The target is a TfoX/Sxy family protein from Larkinella, with this sequence: MAYNEKLANRVREELASFPTLEEQTKRGGLSFRIDHKLVVHVKDDELMIRCEKEMTDELSGRPGARPYVMKGRQVMKGWLLIDPVGTSRQADLTDWLIITLAATARAKTTRKRAK

Its site is mostly helical, with an adjoining loop and a little strand. The binder is a nanobody, which starts as: QVQLVESGGGLVQAGGSLRLSCAVSGRTFSEAQFGWFRQAPGKEREFVAGINLLGTLTYVADSAKGRFTISRDNAKNSVYLQMDSLKPEDTALYYCAASRRLRFIRPFDESNYNYWGQGTQVTVSS

The two are predicted to dock like this:
């Protein structure tokens, strides 16, 4: 398993009340989805979460937070990686989960491509 | 700064319907759970209905179950209370309340809500 199970369990417990919660192992980590939208990805000891695009720079100033960078070094506005410093306190983890859920609720659904 | 503004109150005959609205200012709408509370003259404020952050869970007090429905609309940053089959006992000042909370645990507990509106009066006549 390429993800910290204790971190994943903490996320699972906080999200357990959402009736459409789904878990999938992907890319060596654990993805949490609500209404088929990715809200959290756990890989190694890190948390990947969604945020409002315009909040990316501000939120990246918090302890343990940085913008998600795609292969090729492109910054993905609207996504953050959170190190153990940023998740060690339960209150901080809960705060990141509120942020990603709120951002996910406002995110436009990507239309499936017709094939 | 979060502001909650209720509207839609008024005078209605028993058996009638009203829809209350709560307009929410600021960025926190999507991060909050909401509740409706009411206070009749000479009584303590009581819980009516609550809705979680995503709108996927609701809880309605026994006195309103089957008659009242809570909903939220992210596009309008608004929370609604649809009140059907109104009774004189429903006469009260109705408050919208909000809390930045992930878990929908004990939504009937007033201490879980940090932001409150000024209220809108509902009067149900016989």
């Amino acid at each position: 398993m390429a993800y910290n199970e204790k971190l994943a369990n903490r996320v699972r417990e906080e999200l357990a009340s959402f009736p459409t919660l789904e878990e999938q192992t992907k890319r060596g980590g654990l993805s949490f989805r609500i209404d088929h939208k990715l809200v959290v990805h756990v890989k190694d000891d890190e948390l990947m979460i969604r945020c409002e695009k315009e909040m990316t720079d501000e939120l990246s100033g918090r302890p343990g937070a940085r913008p998600y960078v795609m292969k090729g070094r492109q910054v993905m506005k609207g996504w953050l990686l959170i190190d153990p410093v940023g998740t060690s306190r339960q209150a901080d983890l809960t705060d990141w989960l509120i942020i990603t859920l709120a951002a996910t609720a406002r995110a436009k659904t990507t239309r499936k491509r017709a094939k | 700064q979060v502001q909650l503004v209720e509207s839609g109150g008024g005078l209605v005959q028993a058996g009638g319907s009203l829809r209350l609205s709560c307009a929410v200012s600021g960025r926190t709408f999507s991060e909050a759970q909401f509740g409706w509370f009411r206070q009749a003259p000479g009584k303590e404020r009581e819980f009516v209905a609550g809705i979680n952050l995503l709108g996927t869970l609701t809880y309605v007090a026994d006195s309103a179950k089957g008659r009242f429905t809570i909903s939220r609309d992210n596009a309008k940053n608004s929370v609604y209370l649809q009140m059907d089959s109104l009774k004189p006992e429903d006469t009260a000042l109705y408050y919208c309340a909000a809390s930045r909370r992930l878990r929908f645990i004990r939504p009937f507990d007033e201490s879980n809500y940090n932001y409150w509106g000024q209220g809108t009066q509902v009067t149900v006549s016989s």

Numbering runs sequentially along each chain, without an antibody scheme. All structures here are models, and whether a change helps or hurts binding is decided by computation, not measurement.

At the start, the binder's CDR1 lies against target Met55, Ile98 and Arg106, and CDR2 against target Phe18, Ile98 and Leu101. CDR3 covers nonpolar surface and forms salt bridges to target Glu14 and Asp95.

The first design, S30T+E31D+L102A, comes out far behind the start in the prediction. Binder Leu102 had nestled among target Glu14, Leu15, Phe18, Thr94, Leu97, Ile98 and Leu101, while Ser30 and Glu31 met target Arg106 and Ile98. The variant cannot be placed reliably. Alanine is probably too small for that largely hydrophobic patch, though the CDR1 replacements may contribute.

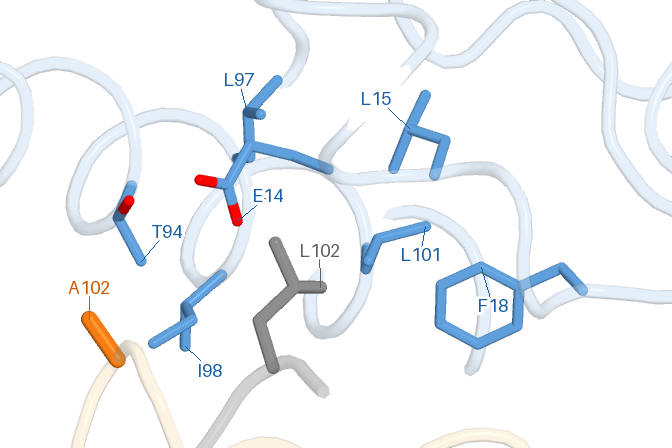
L102A laid onto the earlier pose, with the old side chain gray, the new one orange, and target residues including Phe18, Ile98 and Leu101 blue. Dashes in these pictures mark polar contacts in a single prediction; the description keeps to bonds found in a majority of the models.

With L57S+L102T, the prediction again falls far behind the start. Binder Leu57 in CDR2 had only grazed target Ser17 and Pro19, so the lack of a dependable pose more likely traces to position 102. Threonine is short, branched and polar, a poor substitute for leucine among the target's greasy side chains.

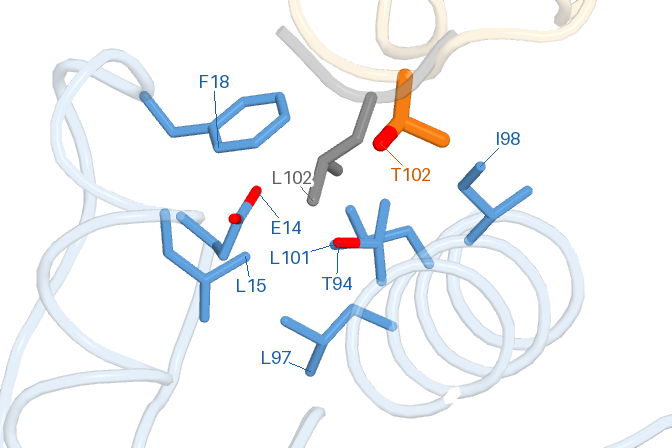
L102T laid onto the earlier pose, near target Leu15, Phe18, Leu97, Ile98 and Leu101.

L54F+L57K+R103G also lands far behind in the prediction. Binder Leu54 had rested against target Phe18 and Leu101, and Arg103 had made a salt bridge to target Glu14 and a hydrogen bond to the target's Glu13 backbone. Glycine removes that side chain while CDR2 gains bulk and charge. No convincing complex emerges to show which matters.

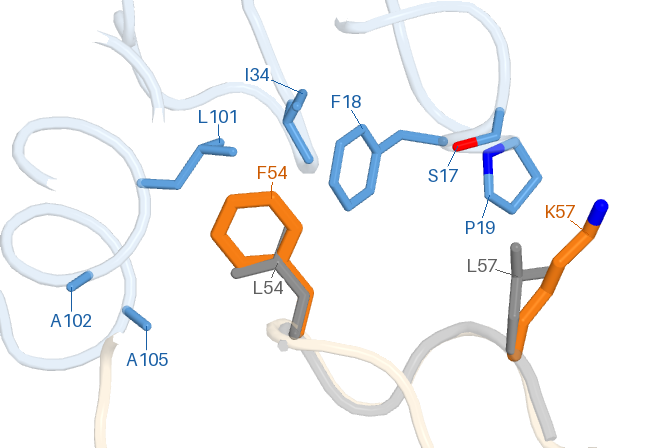
L54F and L57K laid onto the earlier pose, near target Ser17, Phe18, Pro19 and Leu101.

The prediction puts L54P+R101K far behind the start. Binder Arg101 had only brushed target Ile98, and lysine keeps its charge. The variant's placement is uncertain, but proline is the likelier culprit, since it restricts the CDR2 backbone and cannot reach as far toward target Phe18 and Leu101.

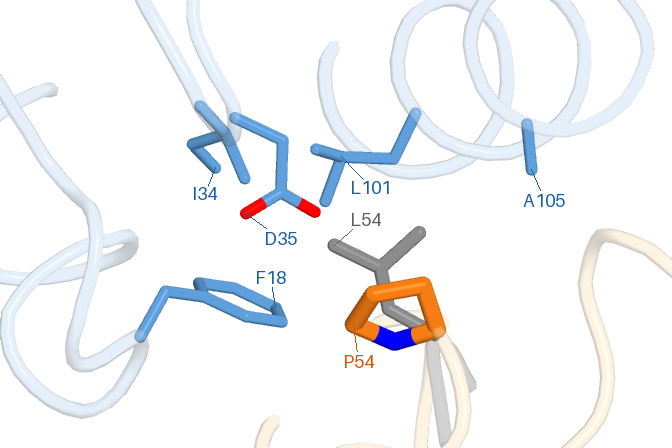
L54P laid onto the earlier pose, near target Phe18, Ile34 and Leu101.

S30N+T56D+R103K comes out ahead in the prediction and becomes the working design. Binder Asn30 keeps serine's contact with target Arg106 and adds target Ala102. Binder Asp56 still skims target Phe18 and Pro19, but no longer target Asp35. Binder Lys103 stays against target Glu14 without the salt bridge or backbone hydrogen bond, so those seem dispensable. Asparagine's longer reach may explain the gain, although no replacement is isolated.

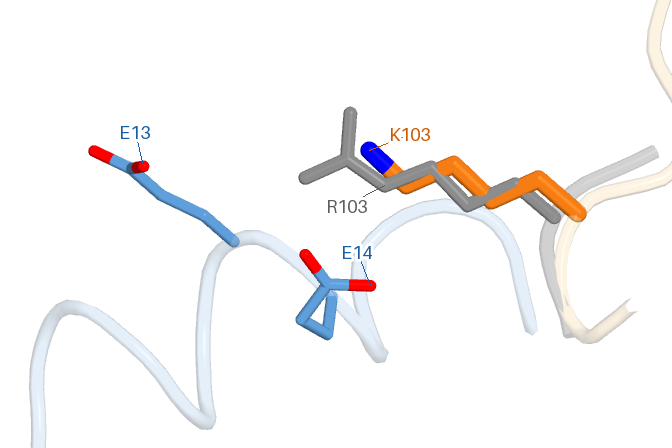
R103K beside target Glu13 and Glu14.

F104L+I105P finishes behind the working design in the prediction. Neither CDR3 position holds a steady contact with the target before or after, and binder Asp56 actually settles onto target Pro19. The contacts do not explain the loss.

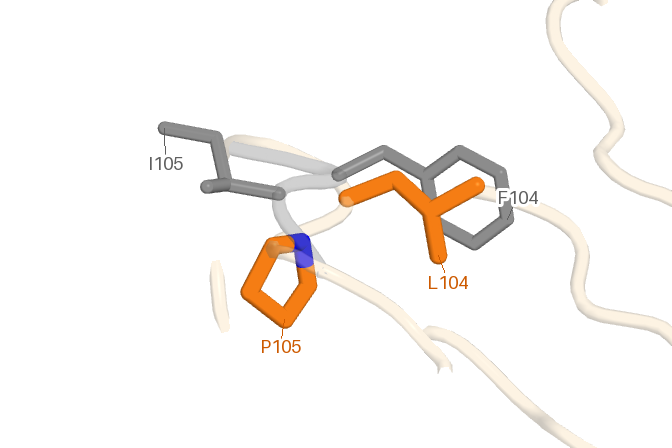
F104L and I105P, with no target residue close enough to draw.

For N30S+A32Y+Q33A, the prediction comes out far behind. Binder Asn30 had met target Ala102 and Arg106, whereas its CDR1 neighbours Ala32 and Gln33 had no lasting contact. The variant has no trustworthy pose. Since the start docked with serine at 30, the other replacements, or the combination, may disturb the loop.

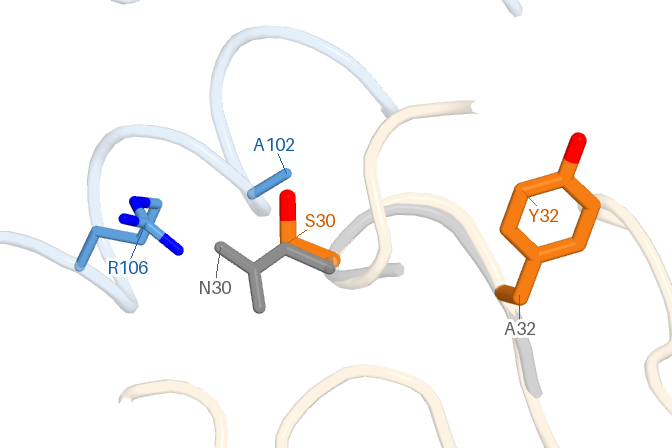
N30S and A32Y laid onto the earlier pose, near target Ala102 and Arg106.

N30Q+R100I+K103I ends up far behind in the prediction. Binder Arg100 had paired with target Asp95 and leaned on target Ile98, while Lys103 lay against target Glu14. Isoleucines offer no charge to either acid, which may be why the model finds no reliable placement. Lengthening binder residue 30 beside target Ala102 and Arg106 could also cost something.

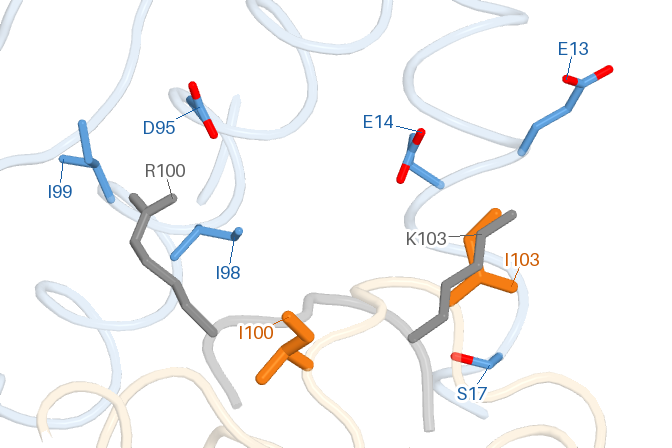
K103I and R100I with target Glu13, Glu14, Asp95 and Ile98.

P107N+F108G+E110P moves ahead in the prediction and is carried forward. None of these CDR3 positions steadily touches the target in either form. Binder Asp56 gains contact with target Pro19, but it also did so in the unsuccessful F104L+I105P. Relocating a proline and adding a glycine may instead change the loop's preferred shape.

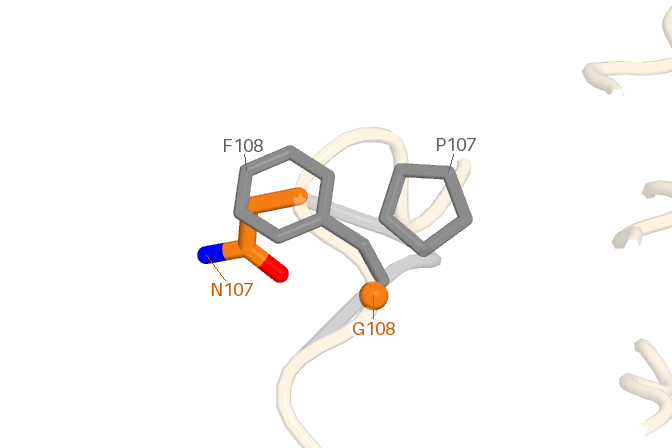
P107N and F108G, with the old binder laid onto the new pose and no target residue close enough to draw.

N30W+E31V comes out far behind this working design in the prediction. Binder Trp30 adds target Ala105 to its contacts with target Ala102 and Arg106, and Val31 still meets target Ile98. However, binder Arg100 no longer lies against that isoleucine. The extra bulk, or the loss of glutamate's charge, may unsettle the arginine, so more hydrophobic contact need not help.

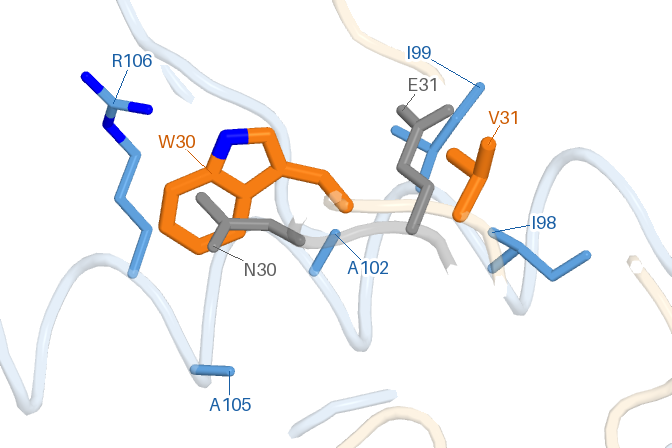
N30W and E31V near target Ile98, Ala102, Ala105 and Arg106.

The prediction places N30G+L57G+N107R behind. Binder Gly30 merely grazes target Ala102 and loses target Arg106. Binder Leu57, which by now rests on target Pro19, gives up that contact as glycine, and position 107 remains off the interface. Lost side-chain packing and looser loops are plausible causes.

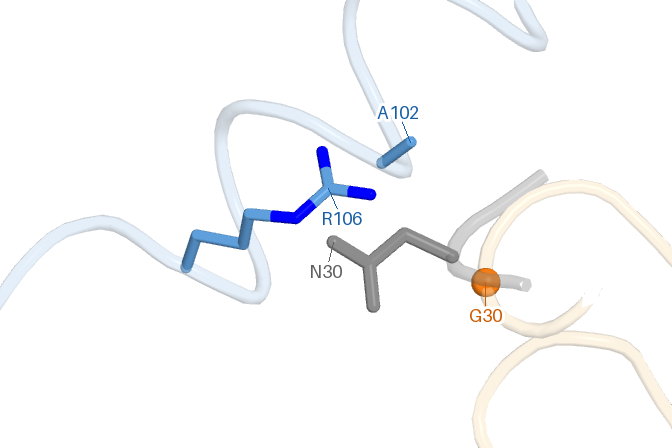
N30G beside target Ala102 and Arg106.

With D56S+F104R, the design falls behind in the prediction. Binder Ser56 retains target Pro19, but Arg104 lacks phenylalanine's light touch on target Ser17. Elsewhere, binder Leu102 gains a backbone hydrogen bond to target Ser17 while losing target Glu14, and binder Leu57 leaves target Pro19. The new bond apparently does not repay the lost packing.

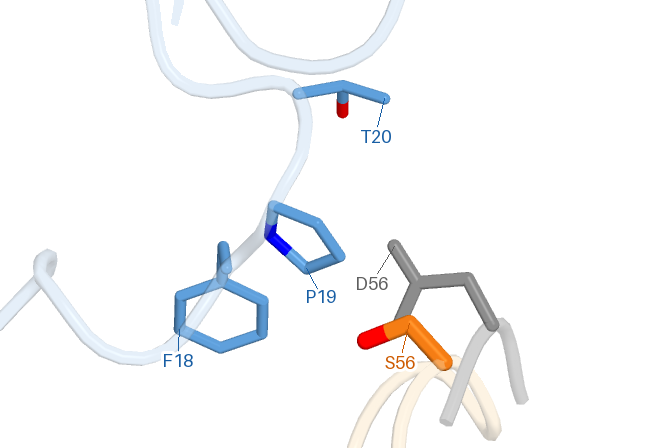
D56S near target Phe18, Pro19 and Thr20.

N30G+L53Y+L54F trails far behind in the prediction. Binder residue 53 switches from target Leu101 to Phe18, and Phe54 spreads beyond target Phe18 onto Ile34, Leu101, Thr104 and Ala105. Binder Asn77 gains a hydrogen bond to target Arg106, but Gly30 hardly reaches target Ala102, and binder Leu102 loses target Ile98. The larger rings may gain their contacts at the expense of that leucine's fit.

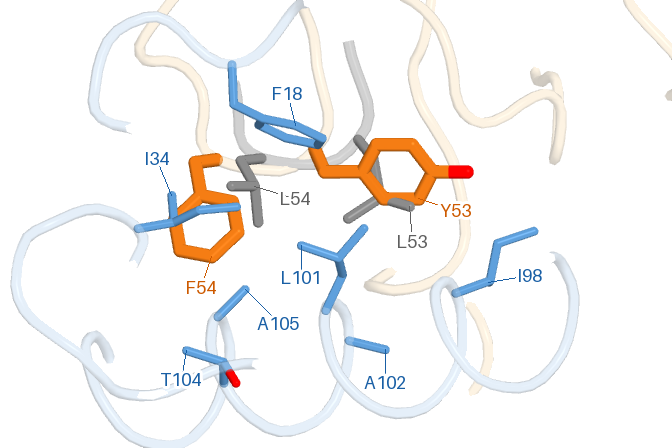
L54F and L53Y among target Phe18, Ile34, Ile98, Leu101 and Ala105.

In the prediction, N30S+E31T+L57G comes out far behind. Binder Ser30 holds no steady contact, Gly57 only skims target Ser17 and Pro19, and Thr31 keeps target Ile98. Binder Asn52 and Leu53 pick up target Phe18 and Ile98 respectively, yet Arg100 slips off target Ile98. That also happened with valine at 31, suggesting that binder Glu31 helps position the arginine.

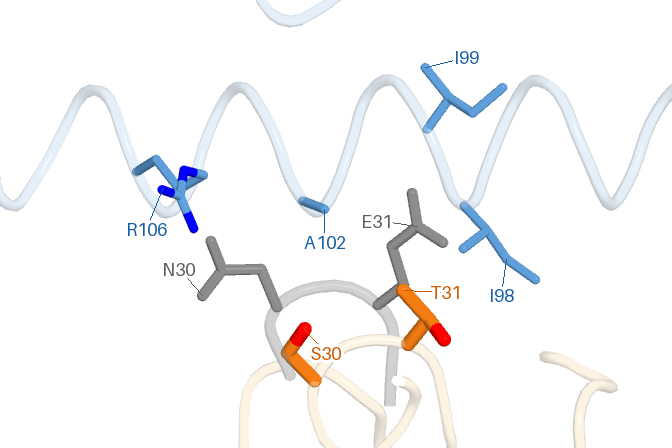
E31T and N30S near target Ile98, Ile99, Ala102 and Arg106.

Q33I+I105P+D109T comes out ahead in the prediction and takes over as the working design. These positions, one in CDR1 and two in CDR3, make no sustained target contact before or after, so any benefit is presumably indirect. I105P was earlier part of a losing design, a reminder that a grouped result says little about each member.

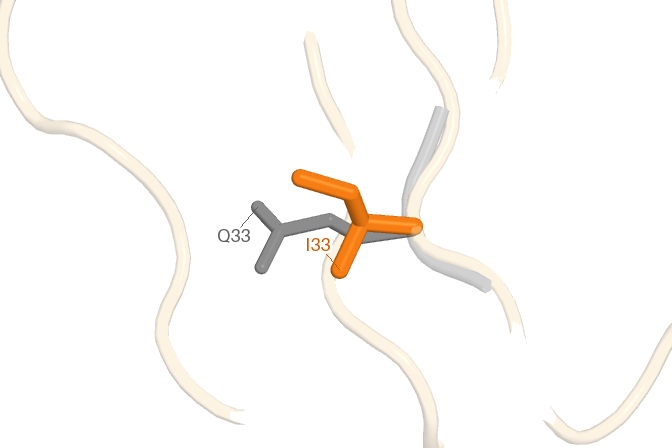
Q33I, with no target residue close enough to draw.

The prediction puts A32Y+F104L ahead, and both replacements are kept. Neither the old nor the new side chains steadily engage the target, leaving the gain unexplained by contacts. Each replacement previously appeared in a losing design, so their value may depend on the surrounding CDR1 and CDR3 residues.

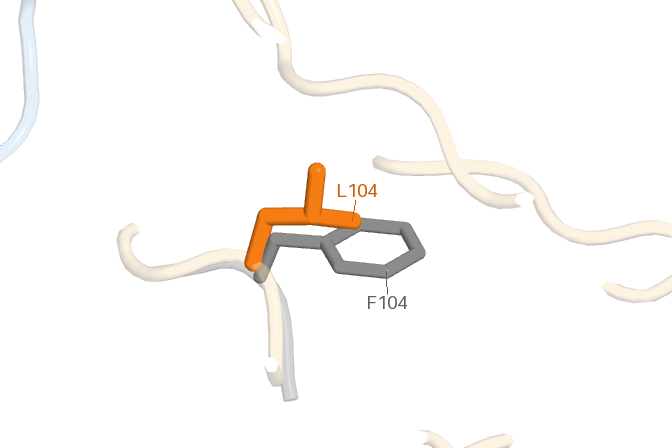
F104L, with no target residue close enough to draw.

L53K+L54D+K103Y drops far behind the working design in the prediction. Binder Leu53 had covered target Leu101, Leu54 had covered target Phe18, Leu101 and Ala105, and Lys103 had met target Glu14. No credible pose remains. Burying two charges on a nonpolar surface is probably costly, and tyrosine also removes a positive charge beside the glutamate.

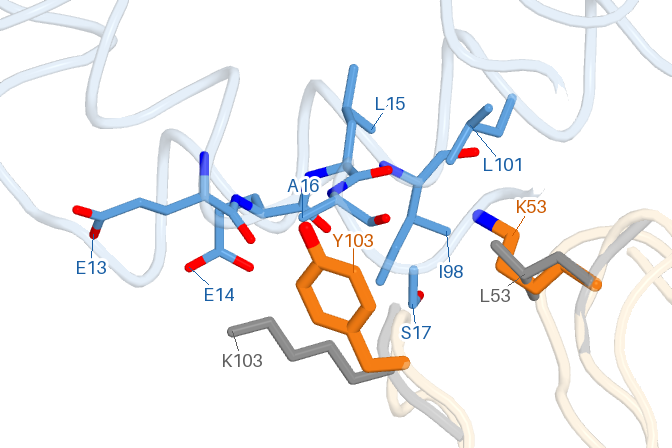
K103Y and L53K laid onto the earlier pose, near target Glu13, Glu14, Ile98 and Leu101.

With N30S+D56S+N107R, the prediction comes out far behind. The nanobody shifts: its residue 30 leaves target Ala102 for glancing contacts with target Phe18 and Ala105, and its residue 56 leaves target Pro19 to brush target Thr94. Binder Arg107 finds no steady partner, and Leu102 loses target Leu101. Changing both edges of the interface together may loosen the seating of its centre.

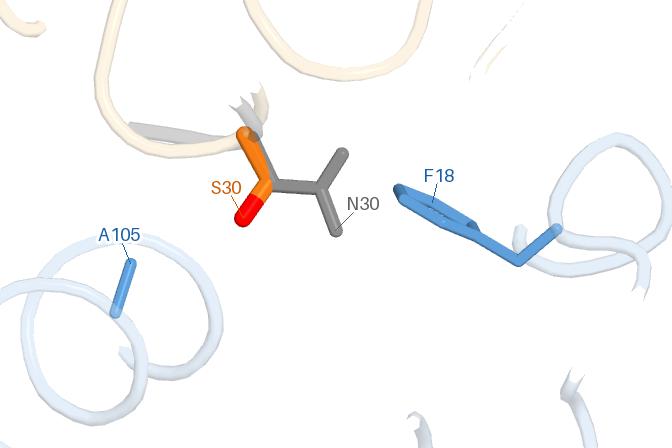
N30S near target Phe18 and Ala105, with the old binder laid onto the new pose.

The best design overall is S30N+A32Y+Q33I+T56D+R103K+F104L+I105P+P107N+F108G+D109T+E110P, which comes out far ahead of the start in the prediction and has a confidently modelled interface. Its sequence is: QVQLVESGGGLVQAGGSLRLSCAVSGRTFNEYIFGWFRQAPGKEREFVAGINLLGDLTYVADSAKGRFTISRDNAKNSVYLQMDSLKPEDTALYYCAASRRLKLPRNGTPSNYNYWGQGTQVTVSS

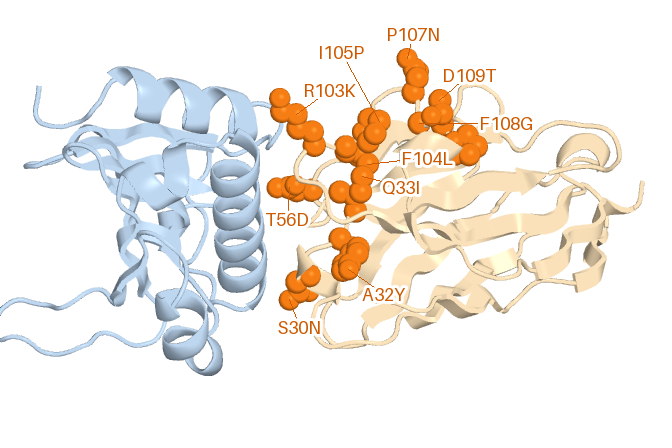
The final complex, with the target pale blue, the binder pale orange and side chains that differ from the start as orange spheres.

Against this target, the predictions favor a leucine-rich centre. Binder Leu102 sits among target Glu14, Phe18, Thr94, Leu97, Ile98 and Leu101, while binder Leu53 and Leu54 together cover target Phe18, Leu101 and Ala105. Positive side chains face the flanking acids, binder Arg100 at target Asp95 and Lys103 at target Glu14. At the rim, the preferred arrangement has binder Asn30 on target Ala102, Glu31 on target Ile98, and Asp56 and Leu57 on target Pro19.

The predictions disfavor designs that shrink binder Leu102, put charges, rings or proline in place of the CDR2 pair Leu53 and Leu54, remove the charges at 31, 100 or 103, or trim the rim to glycine or serine, although all these replacements came in groups. They leave most room for change at binder positions 32, 33, 104, 105 and 107 to 110, where some combinations help without steadily touching the target.